The target is a bacterial carboxymuconolactone decarboxylase-like domain-containing protein.

Target sequence: MKRLDVYDPAMCCSTGVCGPQVDPALVRFAADLKWLQEQGVEVRRFNLSQNPAAFVENELVRAALTEKGEAALPLLVTEGKVAASAHYPARAELAGWFGLNGGPSSLFTPAVRELVAIGAAVAANCEPCLRYHVRAAKELGVSTPDMASAVEMAAKVKDVPHQAILKLAARLTLENAETASEPGKVQAGDAPSPVSGPKL

Starting binder: SPHKFYNKLLLRLILIMAEVGLDKKADKLFYDAFRVMGSPGAQEAFDKLFDYLLRKAKKKKTKRKIRRARRDHRKQMRKEKRRRARAQ

Computed backbone of the complex, before any changes:
Amino acid sequence: MKRLDVYDPAMCCSTGVCGPQVDPALVRFAADLKWLQEQGVEVRRFNLSQNPAAFVENELVRAALTEKGEAALPLLVTEGKVAASAHYPARAELAGWFGLNGGPSSLFTPAVRELVAIGAAVAANCEPCLRYHVRAAKELGVSTPDMASAVEMAAKVKDVPHQAILKLAARLTLENAETASEPGKVQAGDAPSPVSGPKL
Amino acid sequence: SPHKFYNKLLLRLILIMAEVGLDKKADKLFYDAFRVMGSPGAQEAFDKLFDYLLRKAKKKKTKRKIRRARRDHRKQMRKEKRRRARAQ
């Protein structure tokens, strides 16, 4: 049994054709239906304004409309049963009806969120943030190599302004030091200037 | 609002058509009426649908639903005609 019938409400039909609706939830749902089709599920969509016969022919749809009216829509039917009513389910719910492993429609999973947070903690030098988000990532099953990659990326990004400020410091400290110092002689002693400031 | 009236009318007609039985002519008349709903010529298309459904309906209760829907639509068309006249 691998078919999903979707019965959509009429959306813009009182005076003629309305333009395409730009609703992020409906865009997500359309993408999720396409994903179901790619998984081998036959998907049929019926719009009340475009496909009235489909609504009349299905006993489950008639019963739902008789009981709840327009509030019953959208109506999702599979295996001769109403699987959902009055809302557009998330991909995980749709996948569950067909025994599929439906990954999230967004790359920004809880695991990715924690990896981003680890990187932010490194960049912000927030030890409590880092401790918390490493623990949270481990609880979600994020691998040690992935956490290390997030840290490495943050360290690389953080290093850019560090190197820039060091170049600026060298330039500023030498602006009035254009004396005729000979190459190969050290006038400032044997150690480079420390990058940390005086004790404070 | 006009959208609310026509959405309600559409649902009422779906339920009526389920009671009288779907056939090819009813479906065509419904689609033809839906395409022009809210326009100045819509009453003729809807009256054709209502008259066909009245001829097919067997139960008095169903006939009353059809006549009420027709009356409500004609009332809405008169309201819309008055609004267009004021806008001229």

Every structure and binding outcome here comes from prediction, and none has been measured.

What does L15S do in the binder's first helix? Computed binding goes down. Binder Leu15 rests against target Leu65, and with serine the complex has no reliable predicted arrangement. A small polar side chain probably cannot replace that hydrophobic contact. The starting sequence remains the working design.

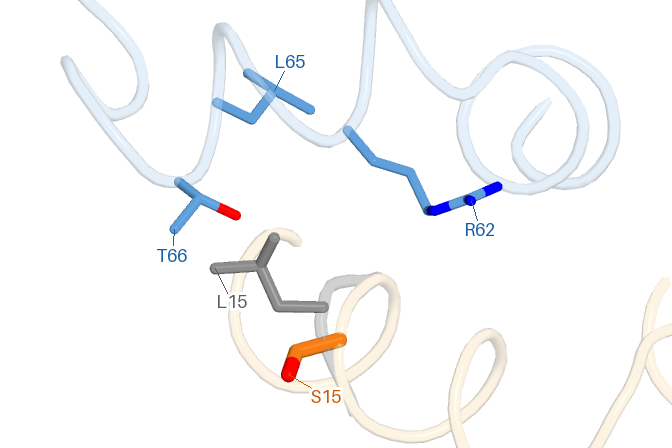
L15S beside target Arg62, Leu65 and Thr66, with the old side chain gray, the new one orange and target residues blue. Here and below, any dashes link polar atoms that lie close in one sampled model; only those that persist from model to model count as bonds in the text.

How does L22K fare in the loop after that helix? It is predicted to be harmful. Binder Leu22 lies against target Ala53, Val56 and Glu57. Lysine might seem a partner for the glutamate, but the variant cannot be placed with confidence, perhaps because a charge suits the two nonpolar neighbors poorly.

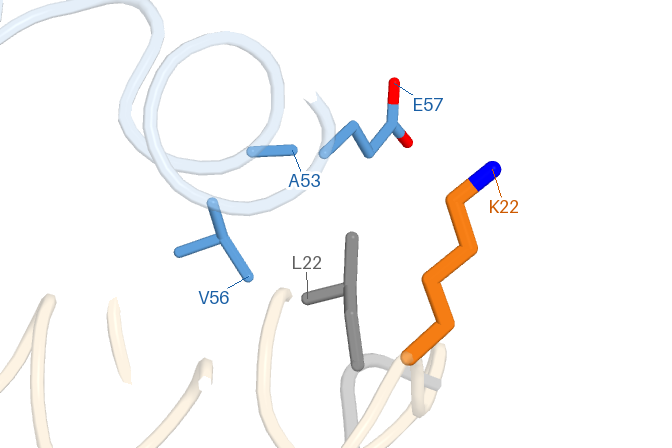
L22K, laid onto the earlier design's pose, near target Ala53, Val56 and Glu57.

What follows from adding a hydroxyl to the second helix with F30Y? Computed binding goes up sharply. Binder Phe30 touches target Pro52. Tyrosine keeps that contact, adds target Ser49 and hydrogen-bonds to the backbone of target Leu48, although binder Leu22 loses target Glu57. The ring likely holds the hydroxyl where the backbone can use it. This variant becomes the working design.

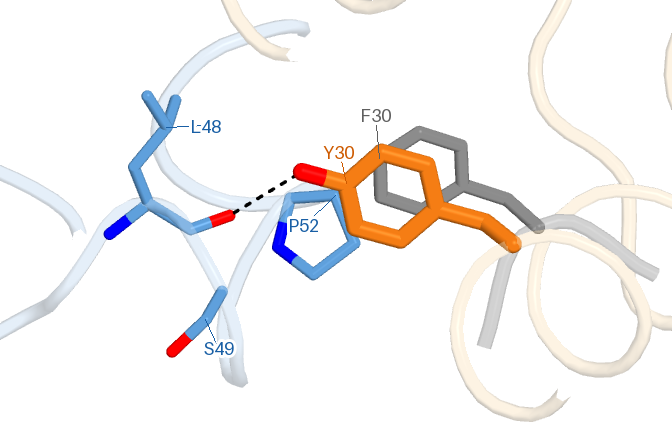
F30Y with target Leu48, Ser49 and Pro52.

What about two branched side chains together, A18V/L22I? The pair is predicted to be very harmful. Binder Ala18 only grazes target Val56 and Arg62, while binder Leu22 sits on target Ala53 and Val56. The variant yields no dependable complex. Branching near the backbone may crowd this patch, but neither substitution can be blamed alone.

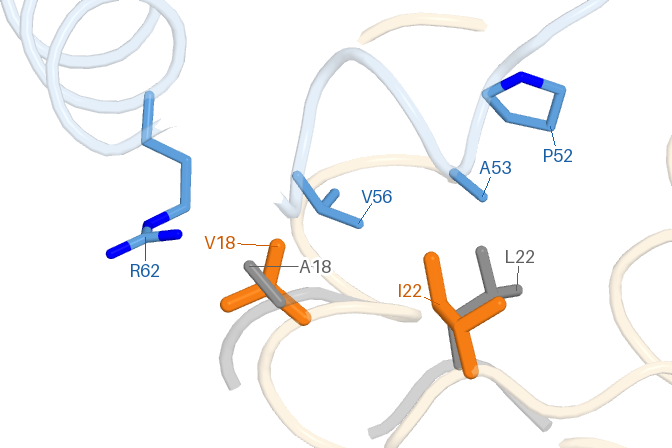
A18V/L22I near target Pro52, Ala53, Val56 and Arg62.

How does the first helix take N7A? Computed binding falls. Binder Asn7 brushes target Ala10, Met11, Leu48 and Glu70, whereas alanine retains only a faint touch on Glu70. Even light contacts seem to add up.

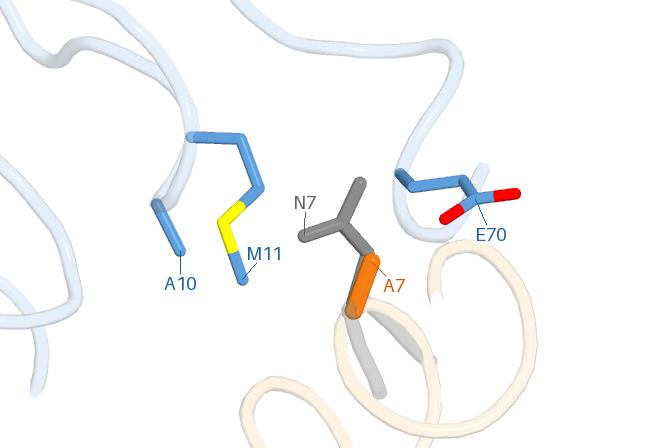
N7A with target Ala10, Met11 and Glu70.

What happens when L10K introduces a charge one turn along? The substitution is predicted to be harmful. Binder Leu10 leans on target Leu48. Lysine keeps that contact, reaches target Ala10 and Ser49, and hydrogen-bonds to the serine, while binder Phe34 loses its own contact with Ser49. The new interactions may not repay the cost of partly burying a charge.

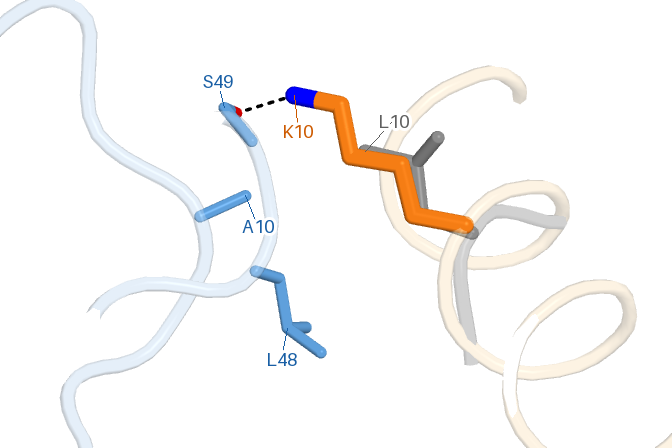
L10K beside target Ala10, Leu48 and Ser49.

Where does the combination L22F/K79R lead? Computed binding drops steeply. Binder Leu22 covers target Ala53 and Val56, and binder Lys79, in the fourth helix, has no consistent contact with the target. The variant finds no trustworthy placement. The interface position is the easier one to suspect, but this pair does not separate the two effects.

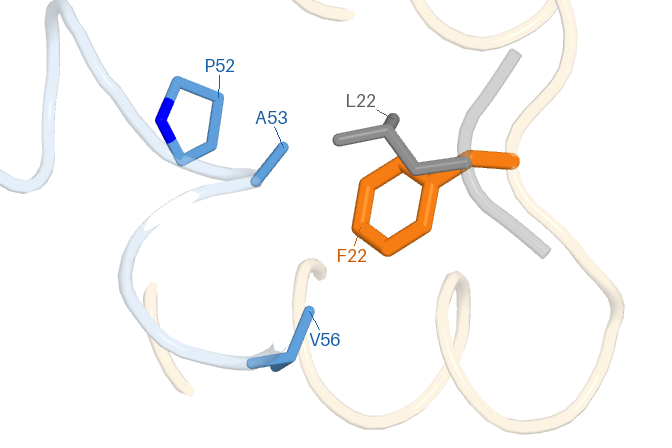
L22F near target Pro52, Ala53 and Val56.

What does a large aromatic ring do in L10W? It is predicted to be harmful. Binder Trp10 meets target Leu48 just as leucine does, so the added bulk gains no new partner. The contacts do not explain the decline.

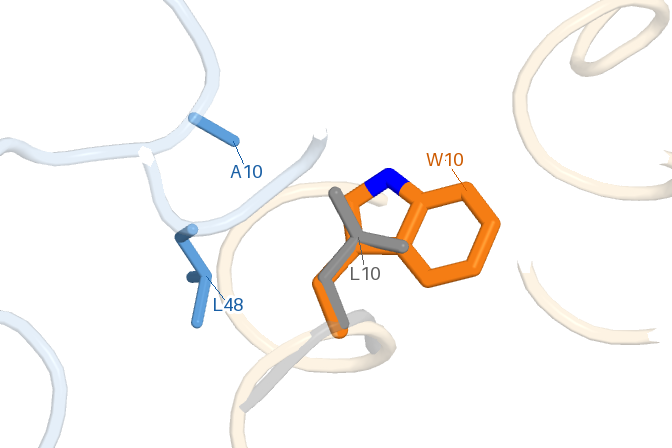
L10W with target Ala10 and Leu48.

How does Y30M, a flexible chain in place of a ring, compare? Computed binding goes down. Binder Met30 keeps target Pro52 but gives up Ser49 and the hydrogen bond to the Leu48 backbone. Elsewhere, binder Leu10, Met17 and Leu22 gain target Ser49, Val56 and Glu57, respectively, and binder Leu11 loses target Gly69. These shifts apparently do not make up for the tyrosine.

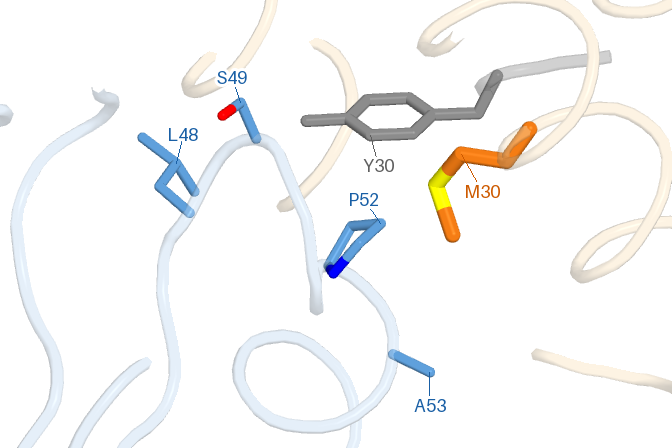
Y30M among target Leu48, Ser49, Pro52 and Ala53.

And what of a polar amide at the same position, Y30Q? This is predicted to be very harmful. Glutamine can donate a hydrogen bond, as binder Tyr30 does to target Leu48, yet no convincing complex emerges. The site probably also needs a nonpolar surface against target Pro52, which tyrosine, phenylalanine and methionine all supply.

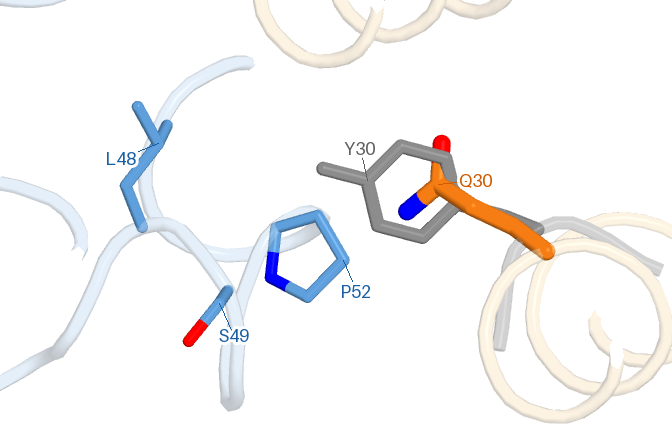
Y30Q with target Leu48, Ser49 and Pro52.

What comes of enlarging a first-helix side chain through A18I? Computed binding goes far down. Binder Ala18 skims target Val56 and Arg62, and with isoleucine the binder's placement becomes uncertain. Together with the earlier variant containing valine here, this suggests little room for a branched side chain.

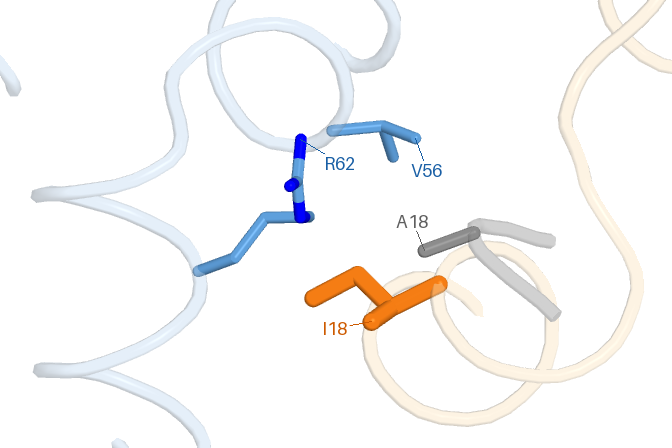
A18I beside target Val56 and Arg62.

What happens when F34A removes a ring from the second helix? It is predicted to be very helpful. Binder Ala34 still touches target Ser49, as phenylalanine does. Meanwhile, binder Asn7 gains a hydrogen bond to the backbone of target Ala10, and binder Lys8 and Leu10 gain target Glu70 and Ser49, respectively. Less bulk may let the first helix settle closer. The working design now carries F30Y/F34A.

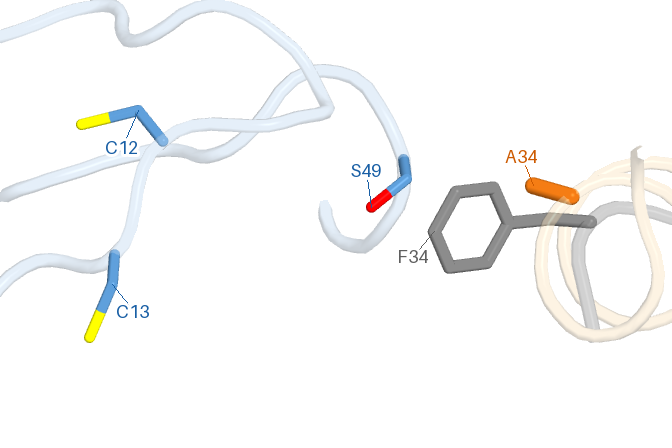
F34A near target Cys12, Cys13 and Ser49.

How does adding a ring to that helix with D27W turn out? Computed binding falls a long way. Binder Asp27 hardly reaches target Pro52 and Ala53, while tryptophan presses on both and on Val56. Binder Asn7 also gains target Pro9, and binder Tyr31 gains target Pro52. However, binder Leu11, Ile14 and Leu15 lose target Leu48, Pro52 and Arg62, respectively, so the ring seems to pry the first helix out of position.

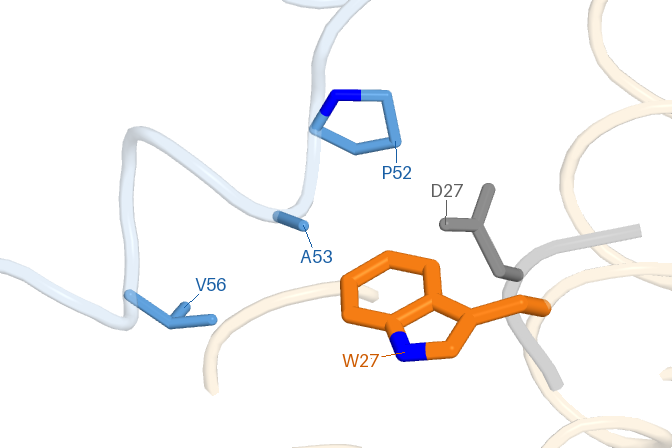
D27W with target Pro52, Ala53 and Val56.

What is the effect of Y31R, one turn farther on? The substitution is predicted to be helpful. Binder Tyr31 makes only glancing contact with target Ser49 and Gln50, whereas arginine lies against target Gln50 and Pro52. Its long, flexible chain and charged tip plausibly suit this partly polar surface. Y31R joins the working design.

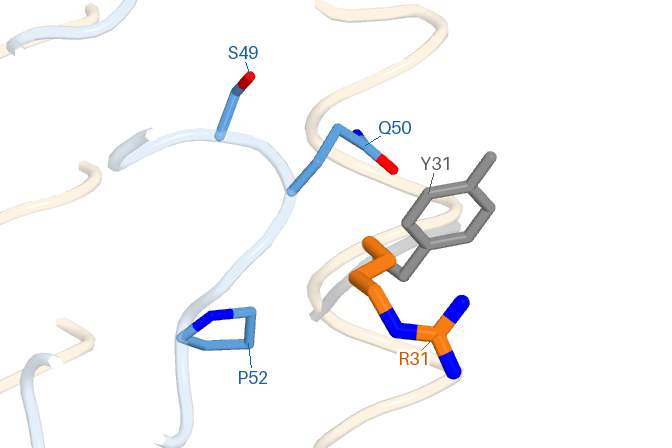
Y31R beside target Ser49, Gln50 and Pro52.

What does exchanging one positive residue for another, K4R, do? It is predicted to be harmless, leaving computed binding about level. Binder Lys4, early in the first helix, scarcely meets target Glu70, and arginine forms a salt bridge with it. Competition from water may explain why the bridge brings no clear gain. The working design keeps lysine.

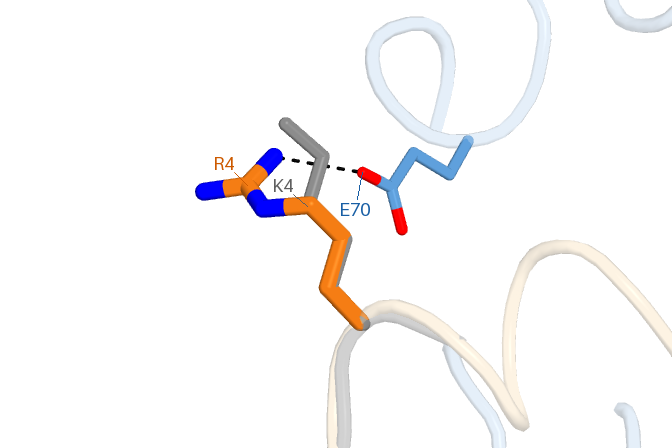
K4R with target Glu70.

How do two valines in the first helix, H3V/L11V, fare? Computed binding goes up. Binder Val3 keeps the contact with target Met11 but lacks histidine's hydrogen bond to the backbone of target Ala10. Binder Val11 retains leucine's partners, target Leu48, Leu65, Gly69 and Glu70, and binder Asn7 gains target Glu70. Smaller side chains may seat the helix more snugly, though neither substitution can be credited alone. Both enter the working design.

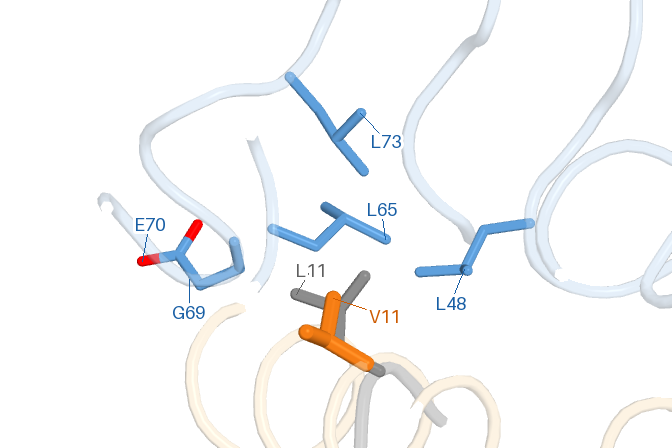
L11V among target Leu48, Leu65, Gly69, Glu70 and Leu73.

What does L22F do by itself? Computed binding is essentially unchanged. Binder Phe22 keeps leucine's contacts with target Ala53 and Val56 and adds Pro52, without evident benefit, so leucine stays. The earlier drop with L22F/K79R could reflect K79R, the combination or the different surrounding sequence.

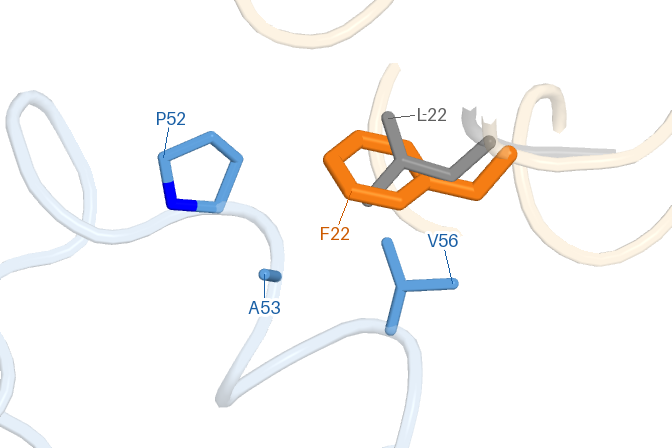
L22F beside target Pro52, Ala53 and Val56.

The best variant overall carries H3V/L11V/F30Y/Y31R/F34A. Its computed binding is far above that of the starting binder, and its interface is predicted with confidence.

Final sequence: SPVKFYNKLLVRLILIMAEVGLDKKADKLYRDAARVMGSPGAQEAFDKLFDYLLRKAKKKKTKRKIRRARRDHRKQMRKEKRRRARAQ

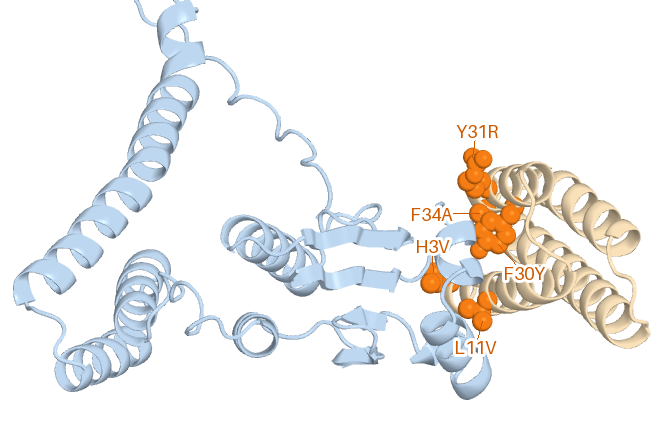
The whole final complex, with the target pale blue, the binder pale orange and side chains that differ from the start as orange spheres.

Against this target, the predictions favor a hydrophobic face along the binder's first helix and the following loop. Binder Leu10, Val11, Ile14, Leu15, Met17 and Leu22 together cover target Leu48, Pro52, Ala53, Phe55, Val56 and Leu65. Binder Val3, Tyr6 and Met37 gather around target Met11, while binder Asn7 hydrogen-bonds to the backbone of target Ala10 and binder Lys8 meets target Glu70.

On the binder's second helix, they favor tyrosine at position 30, which both rests on target Pro52 and bonds to the target Leu48 backbone. Arginine suits position 31, beside target Gln50, and a small residue suits position 34, over target Ser49.

The predictions argue against lysine at binder positions 10 and 22, shrinking Asn7 or Leu15, and replacing Tyr30. They also disfavor bulky side chains at positions 18, 27 and 34, and tryptophan at 10. An added contact is not enough to raise computed binding, especially when it costs the first helix its fit.